# Nanobody edits at the interface with a UspA domain-containing protein

The target was a UspA domain-containing protein.

Target sequence: MAGVSPGQEVPVVLSVLGRPPTGRPPGVLAACDGSDGSLWALDRAMTEAELFGLPLYVLAVVNPAPAGYPPGMAELVQESVETLVESMADGLRRAVATVLRQRVRPYAGEMSLHVVLGNVIEVLLEASTRQHTLVVGTRGNGGFARLLLGSVSSAAVHHAACPVLVVPAPAEG

Starting nanobody, numbered sequentially rather than by an antibody scheme: QLQLVESGGGLVQAGGSMRLSCAASRNPASIIMGWHRQAPGKQRELVAKIFLGMRSWADSVKGRFTISRDNTKNTVYLQMNSLKVEDTAVYYCAADDFESDEEYWGQGTQVTVSS

Predicted complex (target, then binder):
């Protein structure tokens, strides 16, 4: 990449897994949908993972369709879902790369990226069961998955099986 | 094309304060903005960055420098307090548009801290 500032790592191609993180070993789990809120949460999750010497698991959840499909549409639905997953994986890589790039000190810990199909709250709560900490944002604008972080953070506080860190908007900036 | 123009540099006594400004030719709100500095005979080093209100800084300026942004004026600021002689350098504003893989630099402004 032309013109990368000194001391910044060029983002590496991160593999994206189609299954939820198992929490083996337990780590810091961050929910990310590309919204400002999730980027703030991801930045804090990197710090938490570094402080504890734990792996960082970054999770995006995609609902492929809210309604059923007419008979005979299975092949078209399958191609659409694969394309959507690829798009979400690219969005997740970009979100992570952006947060890495804005950090003066590079993140040096282990990290894995996950794009999982399903209900956002159900997938996230299940993924939290063996984790050290779940990190979520409060609310934000934008994003590649249109996750309503307010409802996700509320569900996490009430139901997660591990400690939850809720990350608010940064101070004026 | 994005043009960056730094201002606010000059001579200041140790222990003093100074604010640098970086005026951008268009709204840099979605771009990582930062300040770098280069002391004589040394490599250019990263000082601070700002993106979406997230701020990050080098250990050497921890607690002394603050970066901020005023999107209504397309301007990024570096507030420098408790200045030390070792802060003497040319300070450069930089913009990093990660999506287009473009990097933009200002011409630099001299900051000299006298003992």
């Amino acid at each position: 990449m032309a013109g990368v500032s000194p001391g910044q790592e060029v983002p590496v191609v991160l593999s994206v897994l189609g299954r939820p993180p198992t929490g083996r070993p337990p780590g810091v789990l961050a929910a990310c949908d590309g919204s400002d809120g999730s980027l703030w949460a991801l930045d804090r999750a990197m710090t938490e993972a570094e402080l504890f010497g734990l792996p960082l698991y970054v999770l995006a959840v995609v609902n492929p369709a809210p309604a059923g499909y007419p008979p005979g549409m299975a092949e078209l639905v399958q191609e659409s879902v694969e394309t959507l997953v690829e798009s979400m994986a690219d969005g997740l890589r970009r979100a992570v790369a952006t947060v890495l790039r804005q950090r003066v000190r590079p993140y040096a810990g282990e990290m894995s990226l996950h794009v999982v199909l399903g209900n956002v709250i159900e997938v996230l709560l299940e993924a939290s069961t063996r984790q050290h900490t779940l990190v979520v944002g409060t609310r934000g604008n934008g994003g590649f998955a249109r996750l309503l972080l307010g409802s996700v953070s509320s569900a996490a506080v009430h139901h997660a099986a591990c400690p939850v860190l809720v990350v608010p908007a940064p101070a004026e900036g | 094309q994005l043009q960056l123009v730094e201002s606010g540099g000059g001579l200041v006594q140790a222990g003093g304060s100074m604010r640098l400004s970086c005026a951008a030719s268009r709204n840099p709100a979605s771009i990582i903005m930062g300040w770098h500095r280069q002391a004589p005979g040394k490599q250019r080093e990263l000082v601070a960055k700002i993106f979406l209100g997230m701020r990050s800084w080098a250990d050497s300026v921890k607690g002394r420098f603050t970066i901020s942004r005023d999107n209504t004026k397309n301007t990024v600021y570096l507030q420098m307090n408790s200045l030390k002689v070792e802060d003497t350098a040319v300070y450069y504003c930089a913009a990093d548009d990660f999506e287009s893989d473009e990097e933009y630099w200002g011409q630099g402004t001299q900051v000299t801290v006298s003992s």

All structures and binding effects described here were predicted by computation, not measured.

## Contacts across the three CDRs

The first candidate carried W57Y in CDR2, where the binder's Trp57 only grazed target Val104. The edit was predicted to be beneficial, and this became the best design so far. Tyr57 made equally marginal contact with Val104, so the contacts did not explain the gain. A smaller aromatic ring may have fitted the binder's own surface better.

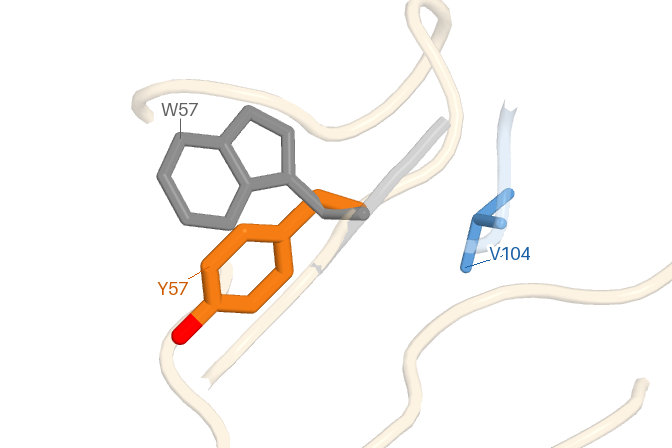
W57Y beside target Val104, with the old side chain in gray, the new one in orange and the target in blue. The close-ups each come from a single predicted structure, whose polar contacts are dashed; the text counts only contacts that most of the models share.

Next came F98E in CDR3, where Phe98 rested against Ala97 and Arg101 on a target helix. Relative to the best design so far, the prediction was neutral, and Phe98 stayed. Glu98 touched both residues and added packing and a hydrogen bond with target Thr98, while binder Asp96 stopped packing against Arg101. The cost of partly burying a carboxylate may have cancelled the new interactions.

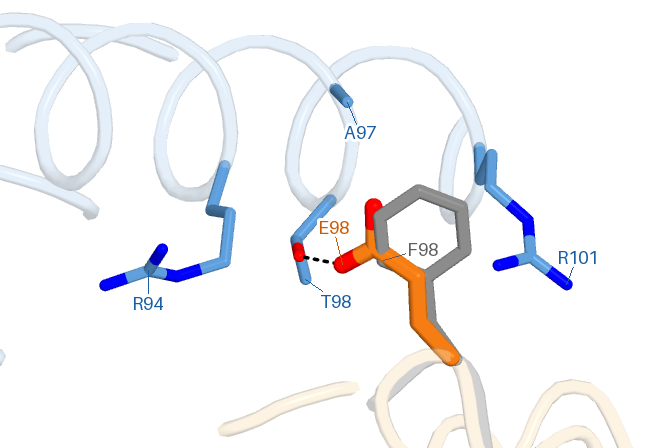
F98E with target Arg94, Ala97, Thr98 and Arg101.

In CDR1, S30R replaced a serine that had no consistent contact with the target. This was predicted to be strongly beneficial and was carried forward alongside Tyr57. Arg30 formed a salt bridge with Asp36, on a second target helix. The likely reason was reach combined with charge: arginine could span the gap to an acidic group that serine had left unused.

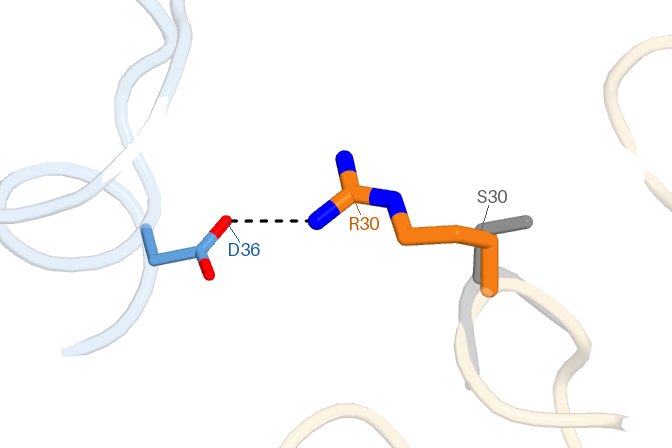
S30R with target Asp36.

P28I altered another CDR1 residue, a proline with no lasting target contact. Its predicted effect was neutral, so it was not adopted. Ile28 found no partner either, suggesting that extra hydrophobic surface offered little this far from the target.

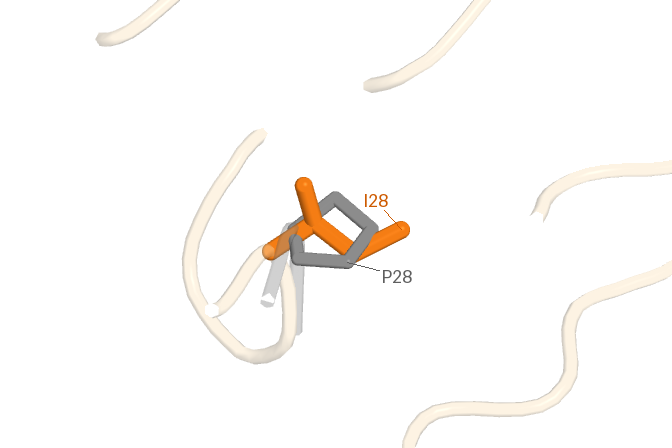
P28I, with no target residue near enough to show.

Y57N returned to CDR2, where Tyr57 brushed target Val104. The edit was predicted to be deleterious, and tyrosine was retained. Asn57 still brushed Val104, and binder Phe51 and Leu52 even gained contact with target Leu39, so the contacts offered no clear explanation. Since tyrosine outperformed both tryptophan and asparagine, a medium-sized aromatic may have best supported the local fold.

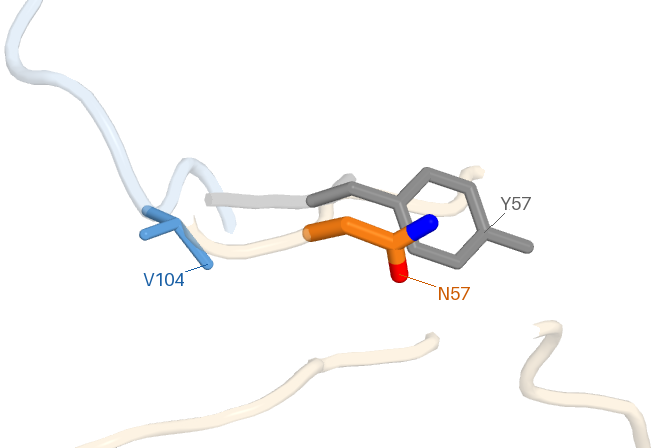
Y57N next to target Val104.

F98V put a small, branched side chain in place of the CDR3 ring that lay against target Ala97 and Arg101. Predicted to be beneficial, it joined Tyr57 and Arg30 in the best design so far. Val98 packed against Thr98 and Arg101. Elsewhere, binder Arg30 gained a hydrogen bond to the backbone of target Gly34, and binder Ile32 and Phe51 reached target Thr98 and Leu39, respectively, although binder Asp96 lost its packing against Arg101. Valine probably let the surfaces settle closer together without the desolvation cost of glutamate.

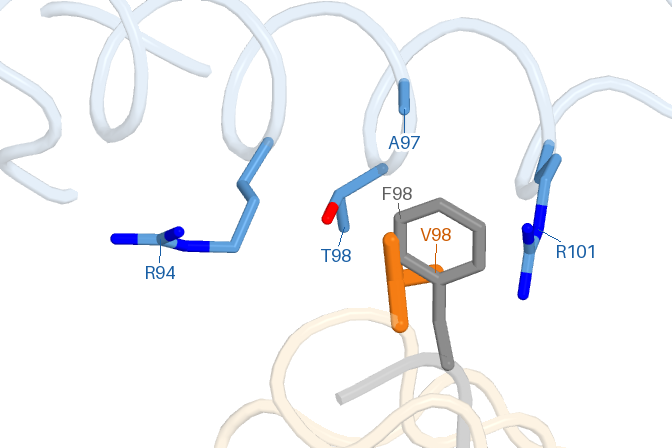
F98V with target Arg94, Ala97, Thr98 and Arg101.

R30Q changed the CDR1 arginine that now engaged both Asp36 and the Gly34 backbone of the target. The predicted effect was deleterious, so Arg30 remained. Gln30 held no steady contact and binder Phe51 lost target Leu39, though a salt bridge appeared between binder Asp101 and target Arg101. As with serine, polarity alone seemed a poor substitute for arginine's length and charge.

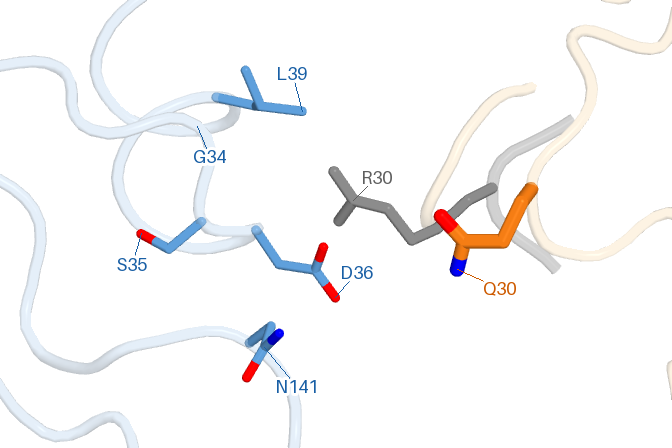
R30Q with target Gly34, Ser35, Asp36 and Leu39.

## The CDR2 face and the edge of CDR3

The edit F51Q removed a CDR2 ring that contacted target Leu39, Thr98 and Gln102. It was predicted to be strongly deleterious and was dropped. No reliable binding arrangement emerged, so new contacts could not be assigned. Phe51 had spanned both target helices, and a flexible, polar glutamine presumably could not replace its broad nonpolar surface.

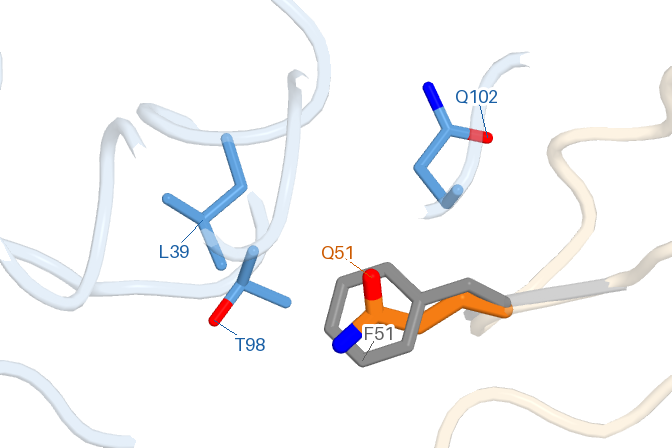
F51Q overlaid on the earlier design's pose, with target Leu39, Thr98 and Gln102.

G53T added a side chain at CDR2 Gly53, which lay just within reach of target Pro170 and Ala171. This candidate was set aside because the edit was predicted to be deleterious. Thr53 packed against Pro170 and hydrogen-bonded to target Trp40, but the backbone of binder Leu52 lost its own hydrogen bond to Trp40. Glycine permits backbone angles that threonine disfavors, so the new contacts may have come at the price of a strained turn.

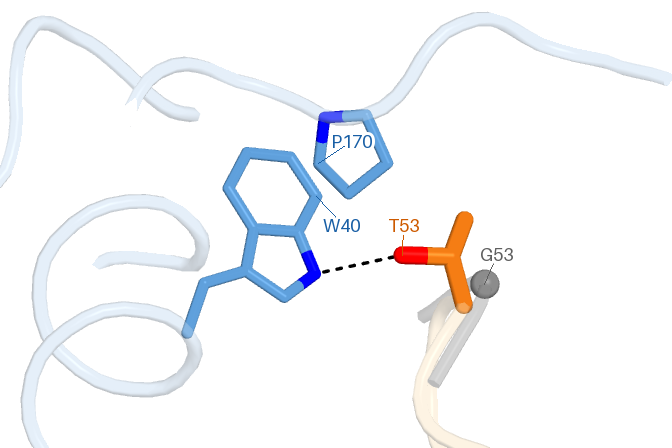
G53T with target Trp40 and Pro170.

K49Y replaced a CDR2 lysine that hydrogen-bonded to the backbone of target Arg101 and lay along Gln102 and Val104. The prediction was strongly deleterious, leaving Lys49 in place. The variant could not be positioned on the target with confidence. Lysine's slender chain and terminal amine suit an exposed carbonyl at the end of a helix, whereas a rigid ring probably crowded the site.

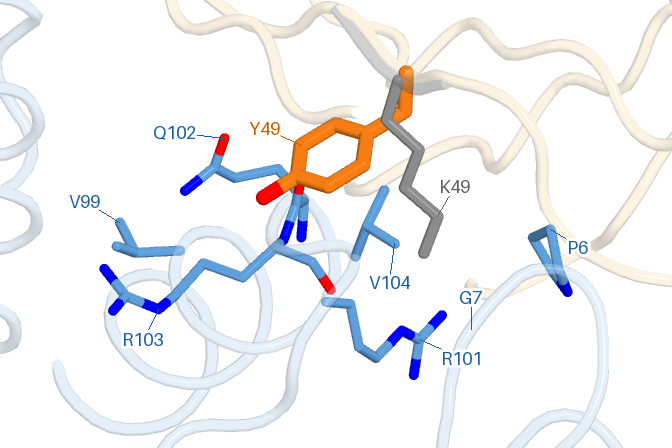
K49Y superimposed on the earlier design's pose, with target residues including Arg101, Gln102 and Val104.

Toward the end of CDR3, E103A trimmed a glutamate that made only glancing contact with target Ala2 and Ser5. It was predicted to be neutral, and the best design so far was unchanged. Ala103 had no persistent target contact, while binder Arg55 gained a hydrogen bond to the backbone of target Gly173. These contacts with the target's chain ends probably contributed little.

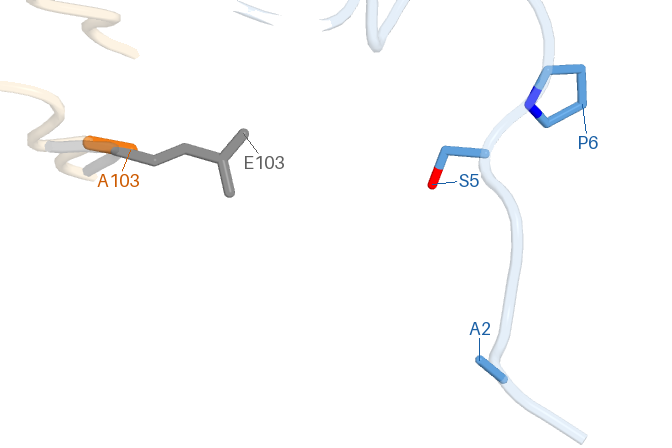
E103A near target Ala2, Ser5 and Pro6.

Another candidate carried I50P, at a CDR2 isoleucine with no regular target contact of its own. The edit was predicted to be strongly deleterious and was discarded. Modelling gave no dependable complex. Proline restricts the backbone and lacks an amide hydrogen, so it likely distorted the strand that presented binder Lys49 and Phe51 on either side.

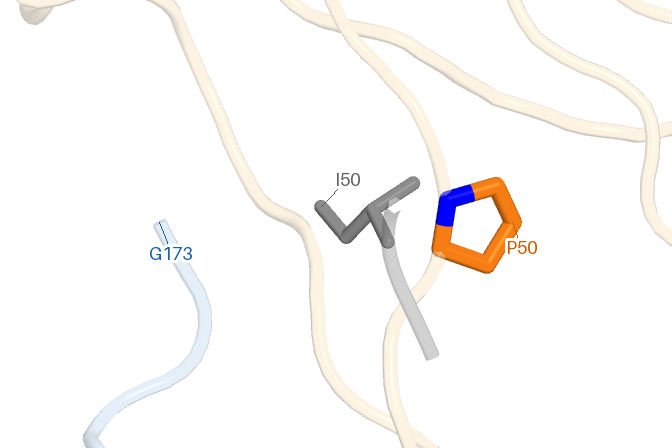
I50P with target Gly173.

## Around target Arg101 and Val104

I32L swapped one isomer for another in CDR1, where Ile32 nestled against target Thr98, Arg101 and Gln102. The predicted effect was strongly deleterious, and isoleucine was kept. Leu32 still touched Arg101 and Gln102 but lost Thr98, while binder Arg30 and Phe51 lost their contacts with target Gly34 and Leu39, respectively. Binder Asp101 paired with target Arg101, and binder Lys62 no longer sat near the like charge of target Arg105, but these changes apparently did not compensate. Moving the side chain's branch point may have disturbed the fit across both helices.

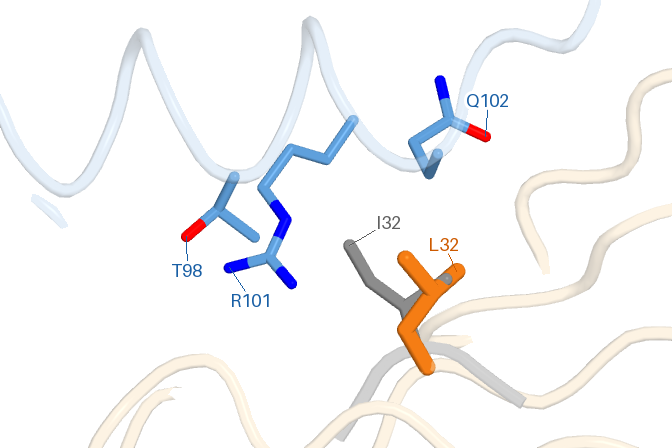
I32L with target Thr98, Arg101 and Gln102.

In CDR2, S56L replaced a serine that touched target Val104 and hydrogen-bonded to its backbone. This edit was predicted to be strongly deleterious and was not carried forward. The model found no convincing bound arrangement. Serine's small size and hydroxyl probably suited a close approach to the target loop, which leucine would have obstructed.

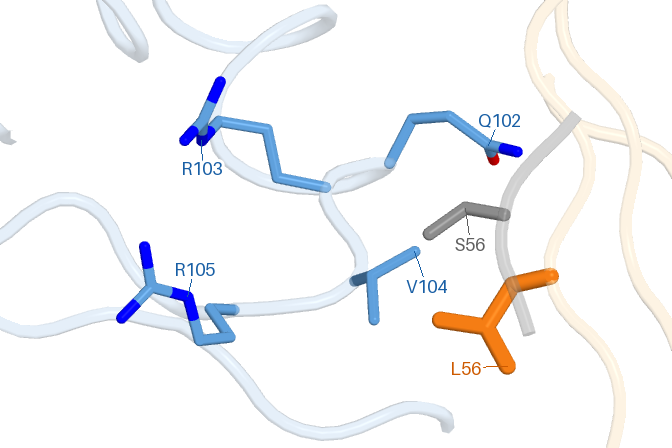
S56L placed on the earlier design's pose, with target Gln102, Arg103, Val104 and Arg105.

D96Q neutralized the CDR3 aspartate that formed a salt bridge with target Arg101. It was predicted to be deleterious, so Asp96 stayed. Gln96 merely packed against Arg101, which paired with binder Asp101 instead. Binder Asp59 gained packing against target Arg105, but binder Arg30, Ile32 and Phe51 lost their respective contacts with target Gly34, Thr98 and Leu39. The original charge pair may have helped align the wider interface.

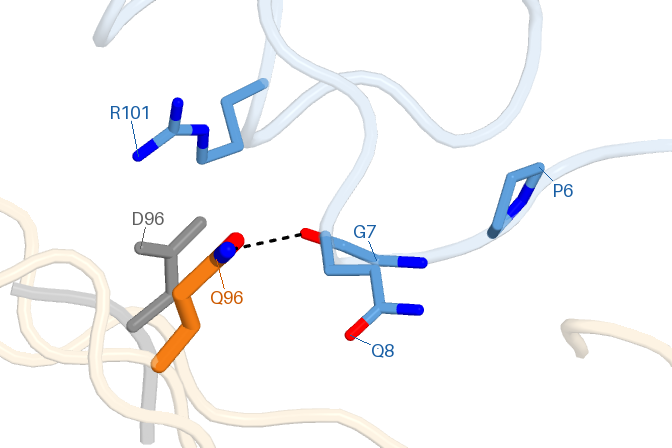
D96Q with target Pro6, Gly7, Gln8 and Arg101.

## The interface as a whole

The best design overall combined S30R, W57Y and F98V, which together were predicted to be strongly beneficial relative to the start. Its interface was modelled with confidence.

Final sequence: QLQLVESGGGLVQAGGSMRLSCAASRNPARIIMGWHRQAPGKQRELVAKIFLGMRSYADSVKGRFTISRDNTKNTVYLQMNSLKVEDTAVYYCAADDVESDEEYWGQGTQVTVSS

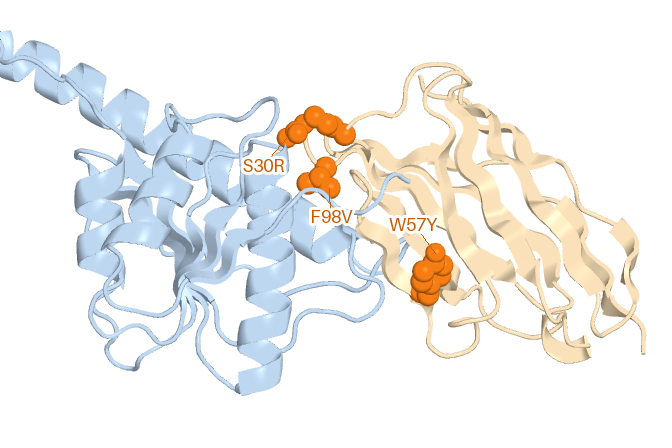
The final complex, with the target in pale blue, the binder in pale orange and side chains that differ from the start as orange spheres.

The predictions favored a binder with closely fitted nonpolar side chains against the target helix bearing Thr98, Arg101 and Gln102: isoleucine at 32, a compact valine at 98, and an aromatic ring at 51 that also reached target Leu39. Around these, they favored a long cation at binder position 30 for target Asp36 and an acid at 96 for target Arg101. Binder Lys49 and the small, polar Ser56 supplied hydrogen bonds to the target backbone. Tyrosine was preferred at 57, although it made little direct contact.

The predictions argued against bulky replacements at binder positions 49 and 56, glutamine at 30, 51 or 96, and even leucine at 32. They also favored preserving the CDR2 backbone by keeping Gly53 and avoiding proline at 50. The edits tried at the peripheral positions 28 and 103 made little predicted difference.